# Designing a Binder for an Acidic, Aromatic Surface on TsaE

A protein surface that mixes aromatic rings with carboxylates asks two things of a binder at once. The rings offer flat, greasy area that rewards nonpolar side chains, while the acids must be paired with positive charge or left in water. The site studied here poses that problem. It belongs to the TsaE subunit of the Campylobacter N6-L-threonylcarbamoyladenine synthase, an enzyme system that helps make a modified tRNA base. Tyrosines and a phenylalanine lie among glutamates and aspartates, with a lysine and a small glycine-containing loop at one edge.

The binder is a small single-domain protein of 88 residues. Each design below was compared with the baseline, the best design so far. No laboratory measurement stands behind any of this: the structures and the effects on binding are all model predictions.

Target sequence: MSKRFKLGLNELNSLVKELPNSGIIALRGNLASGKTTLSKAIINSSNLVTSPTFSIMQEYDGVYHYDIYSGGFKALKQNGLYENLYEDGLHIIEWADDELLEFAKTNGLDVCIVDIEICGDERIYEVSYA

Starting binder, the first baseline: MKYRLEDSRSGEIFIFDNLEDIQEYLEDLQVLAIKYGEPSMMTITAPKGTKWTVVVIRSGNVKVVNLNAPERKITTFRKAEDAVKLFQ

The predicted pose of the binder on its target:
Amino acid sequence: MSKRFKLGLNELNSLVKELPNSGIIALRGNLASGKTTLSKAIINSSNLVTSPTFSIMQEYDGVYHYDIYSGGFKALKQNGLYENLYEDGLHIIEWADDELLEFAKTNGLDVCIVDIEICGDERIYEVSYA
Amino acid sequence: MKYRLEDSRSGEIFIFDNLEDIQEYLEDLQVLAIKYGEPSMMTITAPKGTKWTVVVIRSGNVKVVNLNAPERKITTFRKAEDAVKLFQ
Repeated sequence: MSKRFKLGLNELNSLVKELPNSGIIALRGNLASGKTTLSKAIINSSNLVTSPTFSIMQEYDGVYHYDIYSGGFKALKQNGLYENLYEDGLHIIEWADDELLEFAKTNGLDVCIVDIEICGDERIYEVSYA
Repeated sequence: MKYRLEDSRSGEIFIFDNLEDIQEYLEDLQVLAIKYGEPSMMTITAPKGTKWTVVVIRSGNVKVVNLNAPERKITTFRKAEDAVKLFQ
């Protein structure tokens, strides 16, 4: 079962309140869909975050921000980072792929999935769990 | 009474006859995590068939998930001795 939100990029508070405070949030959507904007809103942007295109993971006081655009889940394996998904806290993964989701399923990790679709000046956010 | 441990990164399989040997193996992994920053992940299958994902994170804490349970709950142990009691 999923829940849909239609929001402008500056209206994310109602969505963020519905998302988990711990575990894995997997963000999916095309380029410029607003994954990084949502990531910053979740992190509460007091620690400014850029998408880490050359570093696949950044840590902010119990929040782990991953960008796997370039290499997908395989990049987490190659960098010795997939065990990090078991650290306490919140894991926000931009560009989550099917291999990440299959890993989580096989290895007992719940994932909150947010699918982002561009809709004019707004975005449609579809929240589901796996 | 055989426990099967499969390392997730290498695919290497170890067979253990008892929990004490698994405990010692995990304690060695805790040392690697704490001293060298080398976390570990494995699947342990108990003789009755229950499967567990077991992760030694960089702090040395042992994270355990029962893959046959209806809930995906991560349980955290500081001591391997306590973690292996779940595999009985």

## The central strands and the Arg72 loop

The first design was Val55Phe + Arg72Tyr. Val55, on strand 4, rested against the target's Glu83 and Tyr86. Arg72, in a loop, formed a salt bridge with Asp110, and its side chain hydrogen-bonded to the backbone of Lys105 and Leu109. Versus the baseline, the Val55Phe + Arg72Tyr variant was probably much the weaker binder, so the baseline stayed. The model gave no trustworthy placement, so no new contacts can be read. Tyrosine cannot replace arginine's positive charge, a likely part of the problem, but the pair leaves the blame undivided.

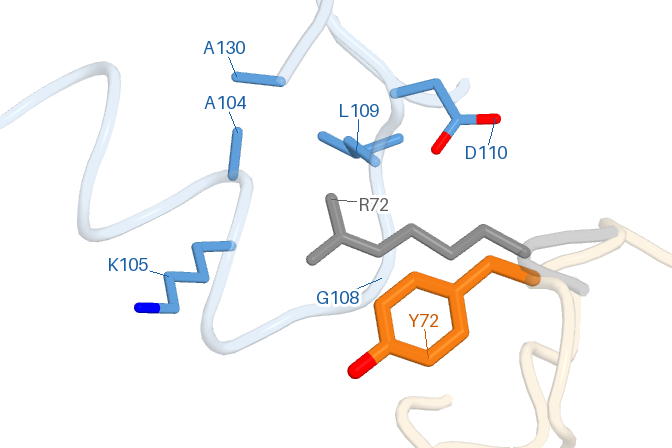
Close-up of Arg72Tyr laid onto the earlier design's pose, with the old side chain gray, the new one orange and target residues, including Lys105, Leu109 and Asp110, blue. Each close-up shows one of several predicted models, with close polar atoms joined by dashes; only those that persist from model to model count as bonds in the text.

The second design was Met41Phe + Lys63Pro. Met41, on strand 3, lay against Tyr82, Tyr86, Phe103 and Asn107 of the target. Lys63, on strand 5, touched Tyr86 and formed a salt bridge with Asp88. The Met41Phe + Lys63Pro variant was predicted to bind far less strongly, and the baseline was kept. Again the modelled placement was unreliable. Proline carries no charge to pair with Asp88 and fits poorly in strands, which may have contributed, though the effect of Phe41 was not separated.

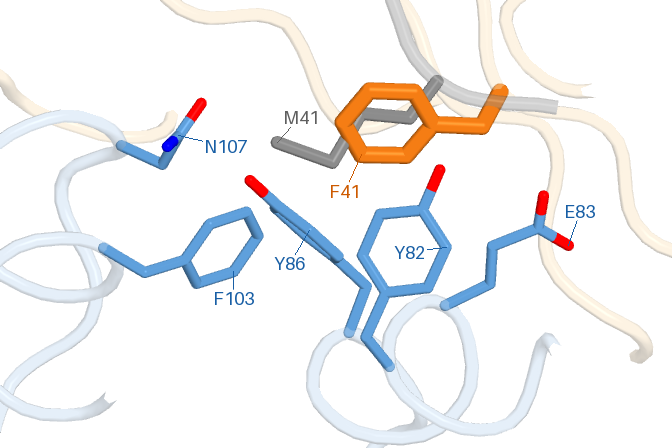
Close-up of Met41Phe with the target's Tyr82, Glu83, Tyr86, Phe103 and Asn107.

The third design carried one replacement, Met42Arg, next door on strand 3, where the methionine had no lasting contact with the target. Our calculations indicated that Met42Arg was neutral toward complex formation with the target, and the baseline did not change. Arg42 made no steady contact either. Elsewhere, Thr53 gained a hydrogen bond to Asn107 and Arg58 one to Tyr64, while Arg9 lost its bond to the backbone of Lys77. These exchanges may simply have balanced.

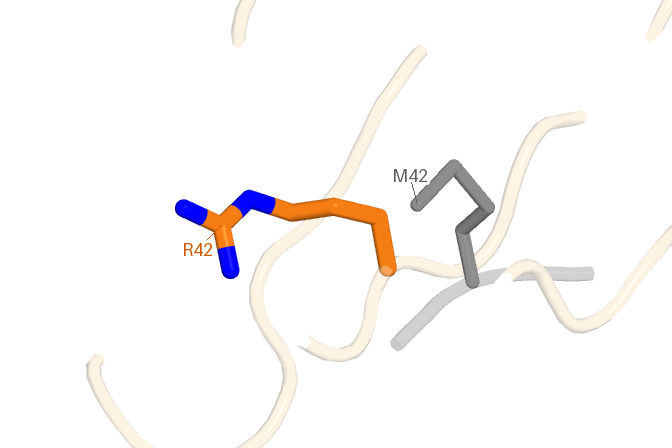
Close-up of Met42Arg, where no target residue is close enough to be drawn.

## The Pro39 edge and the Ile74 loop

The next design was Pro39Phe + Ile74Leu. Pro39, in a loop, sat against the target's Glu83; Ile74, in another loop, made only slight contact with Tyr86 and Leu109. Versus the baseline, the Pro39Phe + Ile74Leu variant was probably an equally good binder, so it was not carried forward. Phe39 reached Tyr86 as well as Glu83, and Leu74 lay against Tyr86. The pose shifted, however, and Met41 lost Phe103 while Arg9 lost Tyr82. New nonpolar contact was plausibly offset by what the shift gave up.

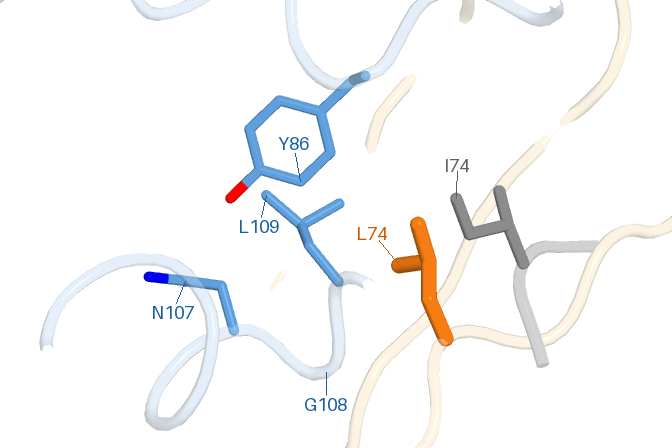
Close-up of Ile74Leu with the target's Tyr86, Asn107, Gly108 and Leu109.

Then came Pro39Tyr + Arg58His. Pro39 still contacted Glu83, and the side chain of Arg58, in a loop, hydrogen-bonded to the backbone of Gly80. The Pro39Tyr + Arg58His variant was predicted to bind less strongly, and the baseline remained. Tyr39 hydrogen-bonded to the backbone of Tyr129, while His58 found no steady partner in a shifted pose. Histidine is shorter than arginine and often uncharged, so lost reach may have mattered, but the design does not isolate it.

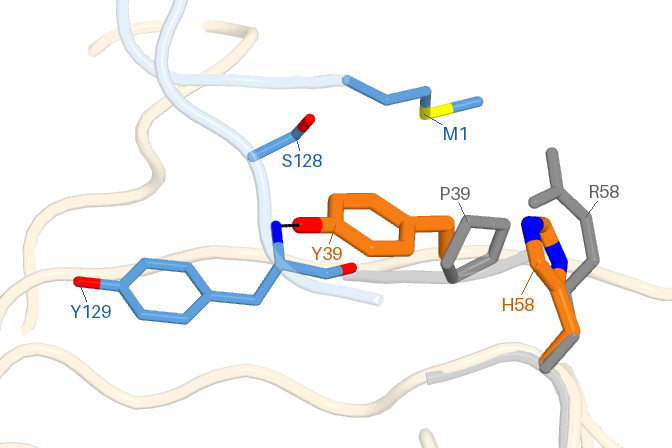
Close-up of Pro39Tyr + Arg58His, the old binder laid onto the new pose, with the target's Met1, Ser128 and Tyr129.

## Val55 and Arg72, one at a time

Val55Ala trimmed the strand 4 valine that touched Glu83 and Tyr86. Our calculations indicated that Val55Ala disfavored complex formation with the target, and the baseline was retained. Ala55 kept Tyr86 but lost Glu83. Some contacts were gained elsewhere, including a hydrogen bond from Arg58 to Tyr64, yet they did not compensate. The smaller side chain probably buried too little nonpolar surface.

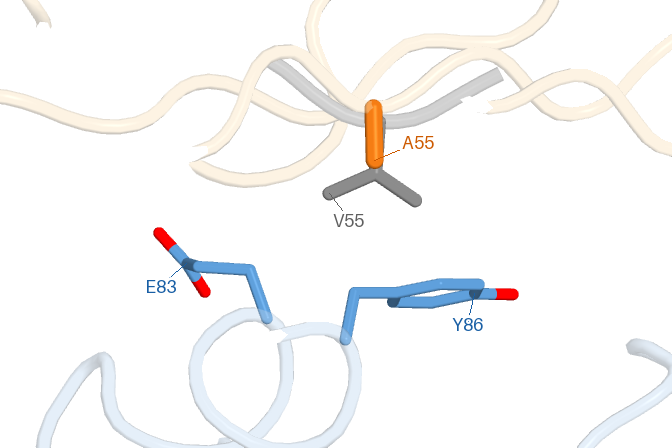
Close-up of Val55Ala with the target's Glu83 and Tyr86.

Arg72Ala tested the loop arginine alone, with its salt bridge to Asp110 and its hydrogen bonds to the backbone of Lys105 and Leu109. Versus the baseline, the Arg72Ala variant was probably much the weaker binder, and it was set aside. No dependable placement came back. Alanine has neither the charge nor the length of arginine, which probably explains the loss.

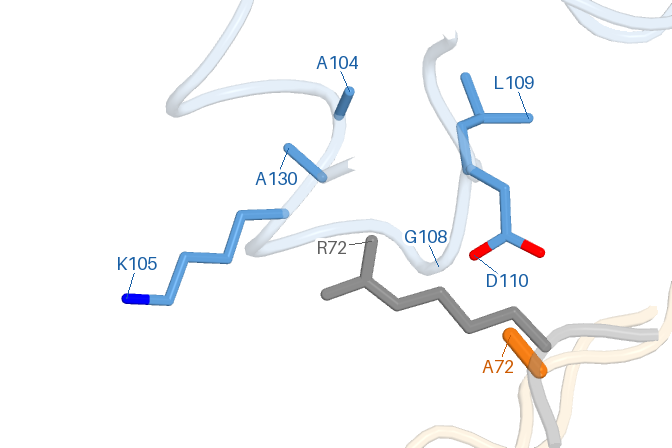
Close-up of Arg72Ala laid onto the earlier design's pose, with target residues including Lys105, Gly108, Leu109 and Asp110.

## Positions beside the contact surface

The next design was Asp7Leu + Asp28Glu + Pro70Lys, with replacements on strand 1, on helix 1 and in a loop. None of the three original residues held steady contact with the target. The triple variant was predicted to bind more strongly, and it became the new baseline. The new residues made no steady contact themselves. Met41 gained Glu83, Thr53 bonded to Asn107 and Arg58 to Tyr64, while Arg9 and Pro39 lost contacts. One possible reason is that the binder became more positive overall, which suits an acidic site; which replacement mattered is unknown.

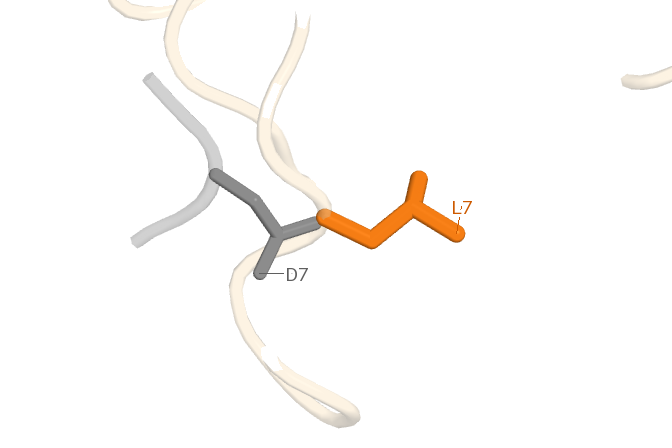
Close-up of Asp7Leu, where no target residue is close enough to be drawn.

Glu38Arg reversed a charge in the loop beside Pro39, at a position without steady target contact. Our calculations indicated that Glu38Arg favored complex formation with the target, and this design became the baseline. Arg38 still held no steady contact, though Pro39 regained Glu83. Replacing a negative charge with a positive one near the target's acids probably eased repulsion.

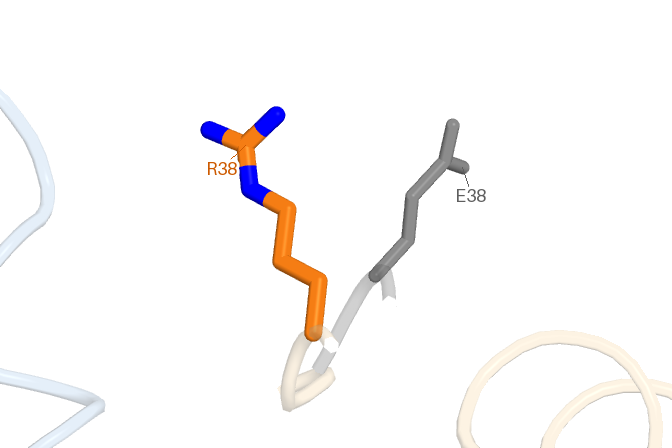
Close-up of Glu38Arg, where no target residue is close enough to be drawn.

Met42Arg + Thr45Asp changed two strand 3 residues, neither in steady contact with the target. Versus the baseline, the Met42Arg + Thr45Asp variant was probably the stronger binder, and it was carried forward. Neither new side chain settled on the target; Arg9 moved against Gly80 and Arg72 against Thr106. Those small changes do not clearly explain the gain. Met42Arg alone had been neutral on an earlier baseline, so the benefit may depend on Asp45, the pairing or the changed background.

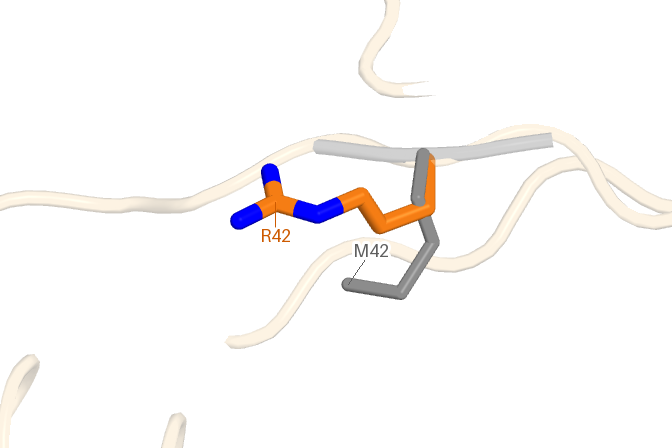
Close-up of Met42Arg, where no target residue is close enough to be drawn.

## Strand 3 and its flanking loops

Pro39Ile + Ile74Leu returned to the two loops. In this baseline Pro39 touched Glu83, and Ile74 lay against Tyr86 and Gly108. The Pro39Ile + Ile74Leu variant was predicted to bind less strongly, so the baseline stood. Ile39 spread over Glu83, Asn84 and Glu87, but Leu74 kept only Tyr86, and Lys63 lost its contact with that tyrosine. The contacts give no clear verdict, since Leu74 had been tolerated beside Phe39 on the starting design.

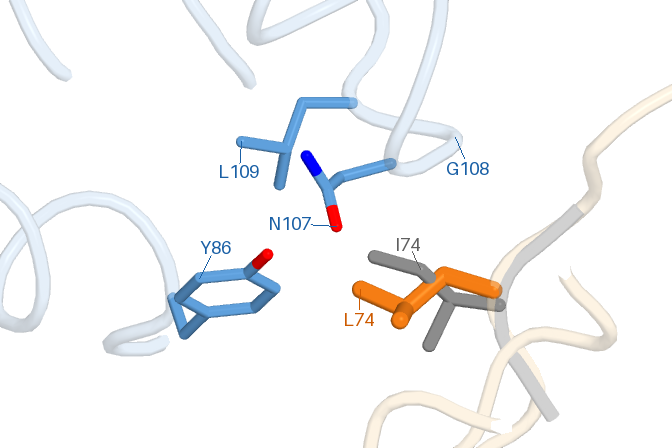
Close-up of Ile74Leu with the target's Tyr86, Asn107, Gly108 and Leu109.

Ser8Val + Pro39Gln + Met41Leu came next. Ser8, in a loop, grazed Tyr82; Pro39 touched Glu83; Met41 covered Tyr82, Glu83, Tyr86 and Phe103. Our calculations indicated that Ser8Val + Pro39Gln + Met41Leu strongly disfavored complex formation with the target, and the baseline was unchanged. Gln39 gained hydrogen bonds to Asn84 and Glu87, but Leu41 lost Phe103, the pose shifted, and Thr53 lost its bond to Asn107. Leucine's shorter side chain may have left the aromatic pocket less filled, though three replacements came together.

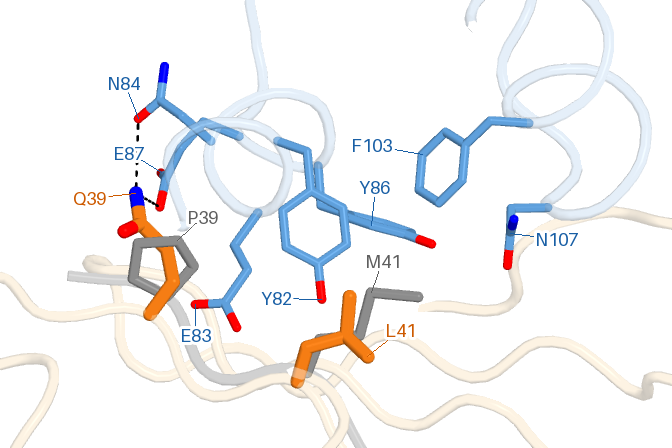
Close-up of Met41Leu + Pro39Gln with target residues including Tyr82, Glu83, Tyr86, Glu87 and Phe103.

Met41Gln + Leu67Phe + Arg72Glu again altered the strand 3 methionine over its aromatic neighbors. Leu67, in a loop, brushed Thr106 and Asn107, and the Arg72 side chain now hydrogen-bonded to the backbone of Thr106. Versus the baseline, the Met41Gln + Leu67Phe + Arg72Glu variant was probably much the weaker binder, and it was dropped. Its placement was too uncertain to read. Glutamine puts a polar group among aromatic rings and Glu72 reverses a charge; either could have hurt.

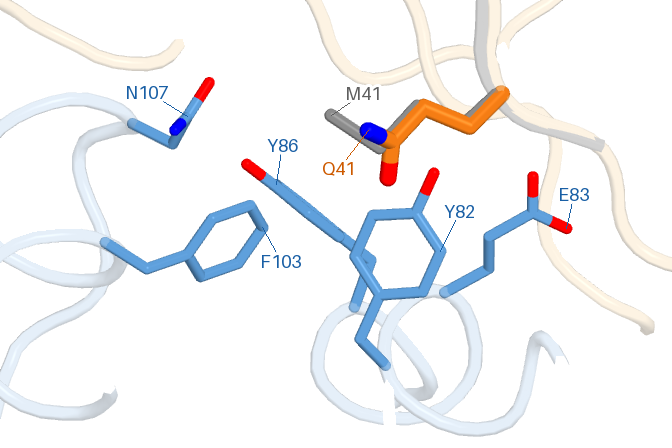
Close-up of Met41Gln laid onto the earlier design's pose, with the target's Tyr82, Glu83, Tyr86, Phe103 and Asn107.

Ile74Tyr tested the loop isoleucine alone, where it contacted Tyr86 and Gly108. The Ile74Tyr variant was predicted to bind less strongly, and the baseline was kept. Tyr74 made only slight contact with Gly108 and Leu109 and lost Tyr86. The larger ring probably did not fit the space that isoleucine had used.

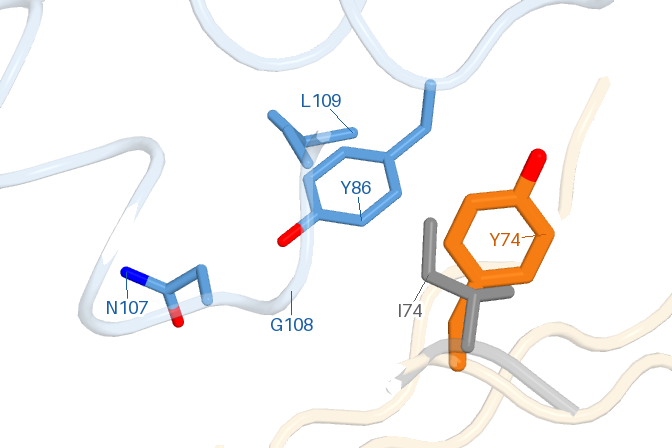
Close-up of Ile74Tyr with the target's Tyr86, Asn107, Gly108 and Leu109.

## Basic side chains around the site

Lys51Arg exchanged one basic residue for another on strand 4, away from steady target contact. Our calculations indicated that Lys51Arg was neutral toward complex formation with the target, so the baseline did not move. Arg51 made no steady contact. Arg9 gained Glu83, while Arg58 lost its salt bridge with Glu87. The unchanged charge at position 51 fits the small effect.

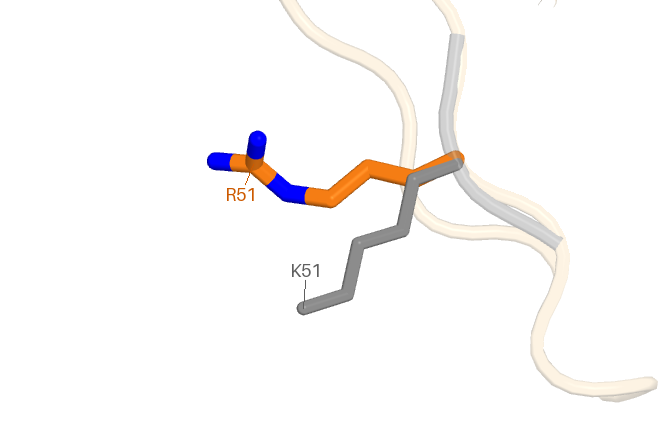
Close-up of Lys51Arg, where no target residue is close enough to be drawn.

Arg72Glu was then tried alone, replacing the arginine that contacted Thr106 and hydrogen-bonded to its backbone. Versus the baseline, the Arg72Glu variant was probably much the weaker binder, and the baseline held. No reliable placement emerged. Like tyrosine and alanine, glutamate lacks arginine's positive charge, the simplest shared explanation.

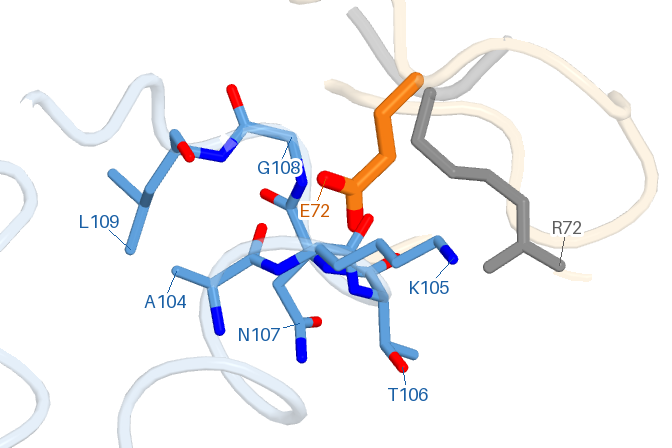
Close-up of Arg72Glu laid onto the earlier design's pose, with target residues including Lys105, Thr106, Gly108 and Leu109.

Arg38Lys + Arg58Glu changed two loop arginines. Arg38 made slight contact with Glu87; Arg58 formed salt bridges with Glu59 and Glu87 and a hydrogen bond to Tyr64. The Arg38Lys + Arg58Glu variant was predicted to bind far less strongly, and the baseline was not replaced. The modelled placement was unreliable. Arg38Lys preserved charge, whereas Glu58 would face two acids, so repulsion at position 58 is the likelier cause, though not an isolated one.

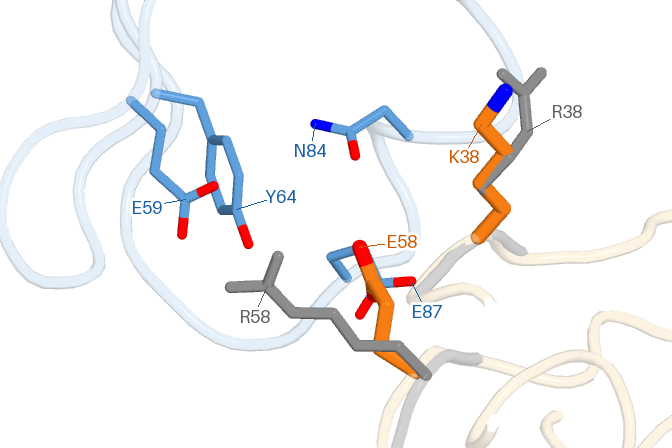
Close-up of Arg58Glu + Arg38Lys laid onto the earlier design's pose, with the target's Glu59, Tyr64, Asn84 and Glu87.

## The assembled interface

The overall best design carried Asp7Leu, Asp28Glu, Pro70Lys, Glu38Arg, Met42Arg and Thr45Asp. It was predicted to bind far better than the starting binder, with a confidently modelled interface.

Best design: MKYRLELSRSGEIFIFDNLEDIQEYLEELQVLAIKYGRPSMRTIDAPKGTKWTVVVIRSGNVKVVNLNAKERKITTFRKAEDAVKLFQ

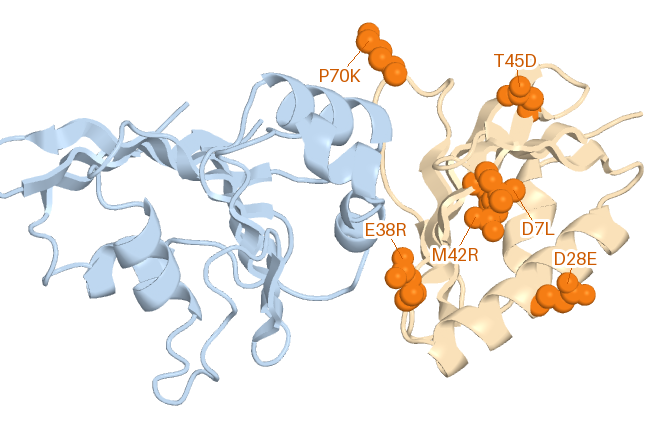
The whole complex, with the target pale blue, the binder pale orange and the side chains that differ from the start shown as orange spheres.

## What this target wants from a binder

The predictions favor a nonpolar center ringed by positive charge. At the center, Met41 covers Tyr82, Tyr86 and Phe103. Phenylalanine, leucine and glutamine all appeared there in designs predicted to be weaker, but never alone, so keeping a flexible nonpolar side chain is a sensible default, not a proven rule. Val55 should keep its bulk, since alanine alone was predicted to be weaker; phenylalanine remains unresolved. Ile74 appears to suit its place better than tyrosine, while leucine gave mixed results in pairs.

Around the center, Arg72 has the clearest support: alanine and glutamate were each predicted to be much weaker alone, and so was tyrosine in a pair. Arg58 should probably stay a long, positive side chain facing Glu59 and Glu87, although its replacements were always paired with others. Lys63 has a suitable partner in Asp88, but only proline was tried there, also in a pair. Position 39 remains open.

Away from direct contact, the predictions favor removing negative charge near the target's acids, most clearly at position 38. This is not a ban on every acid, because Asp45 belonged to a pair with a predicted gain. The main things to avoid are losing the positive charge at position 72, putting an acid opposite Glu59 and Glu87, and trimming the nonpolar center.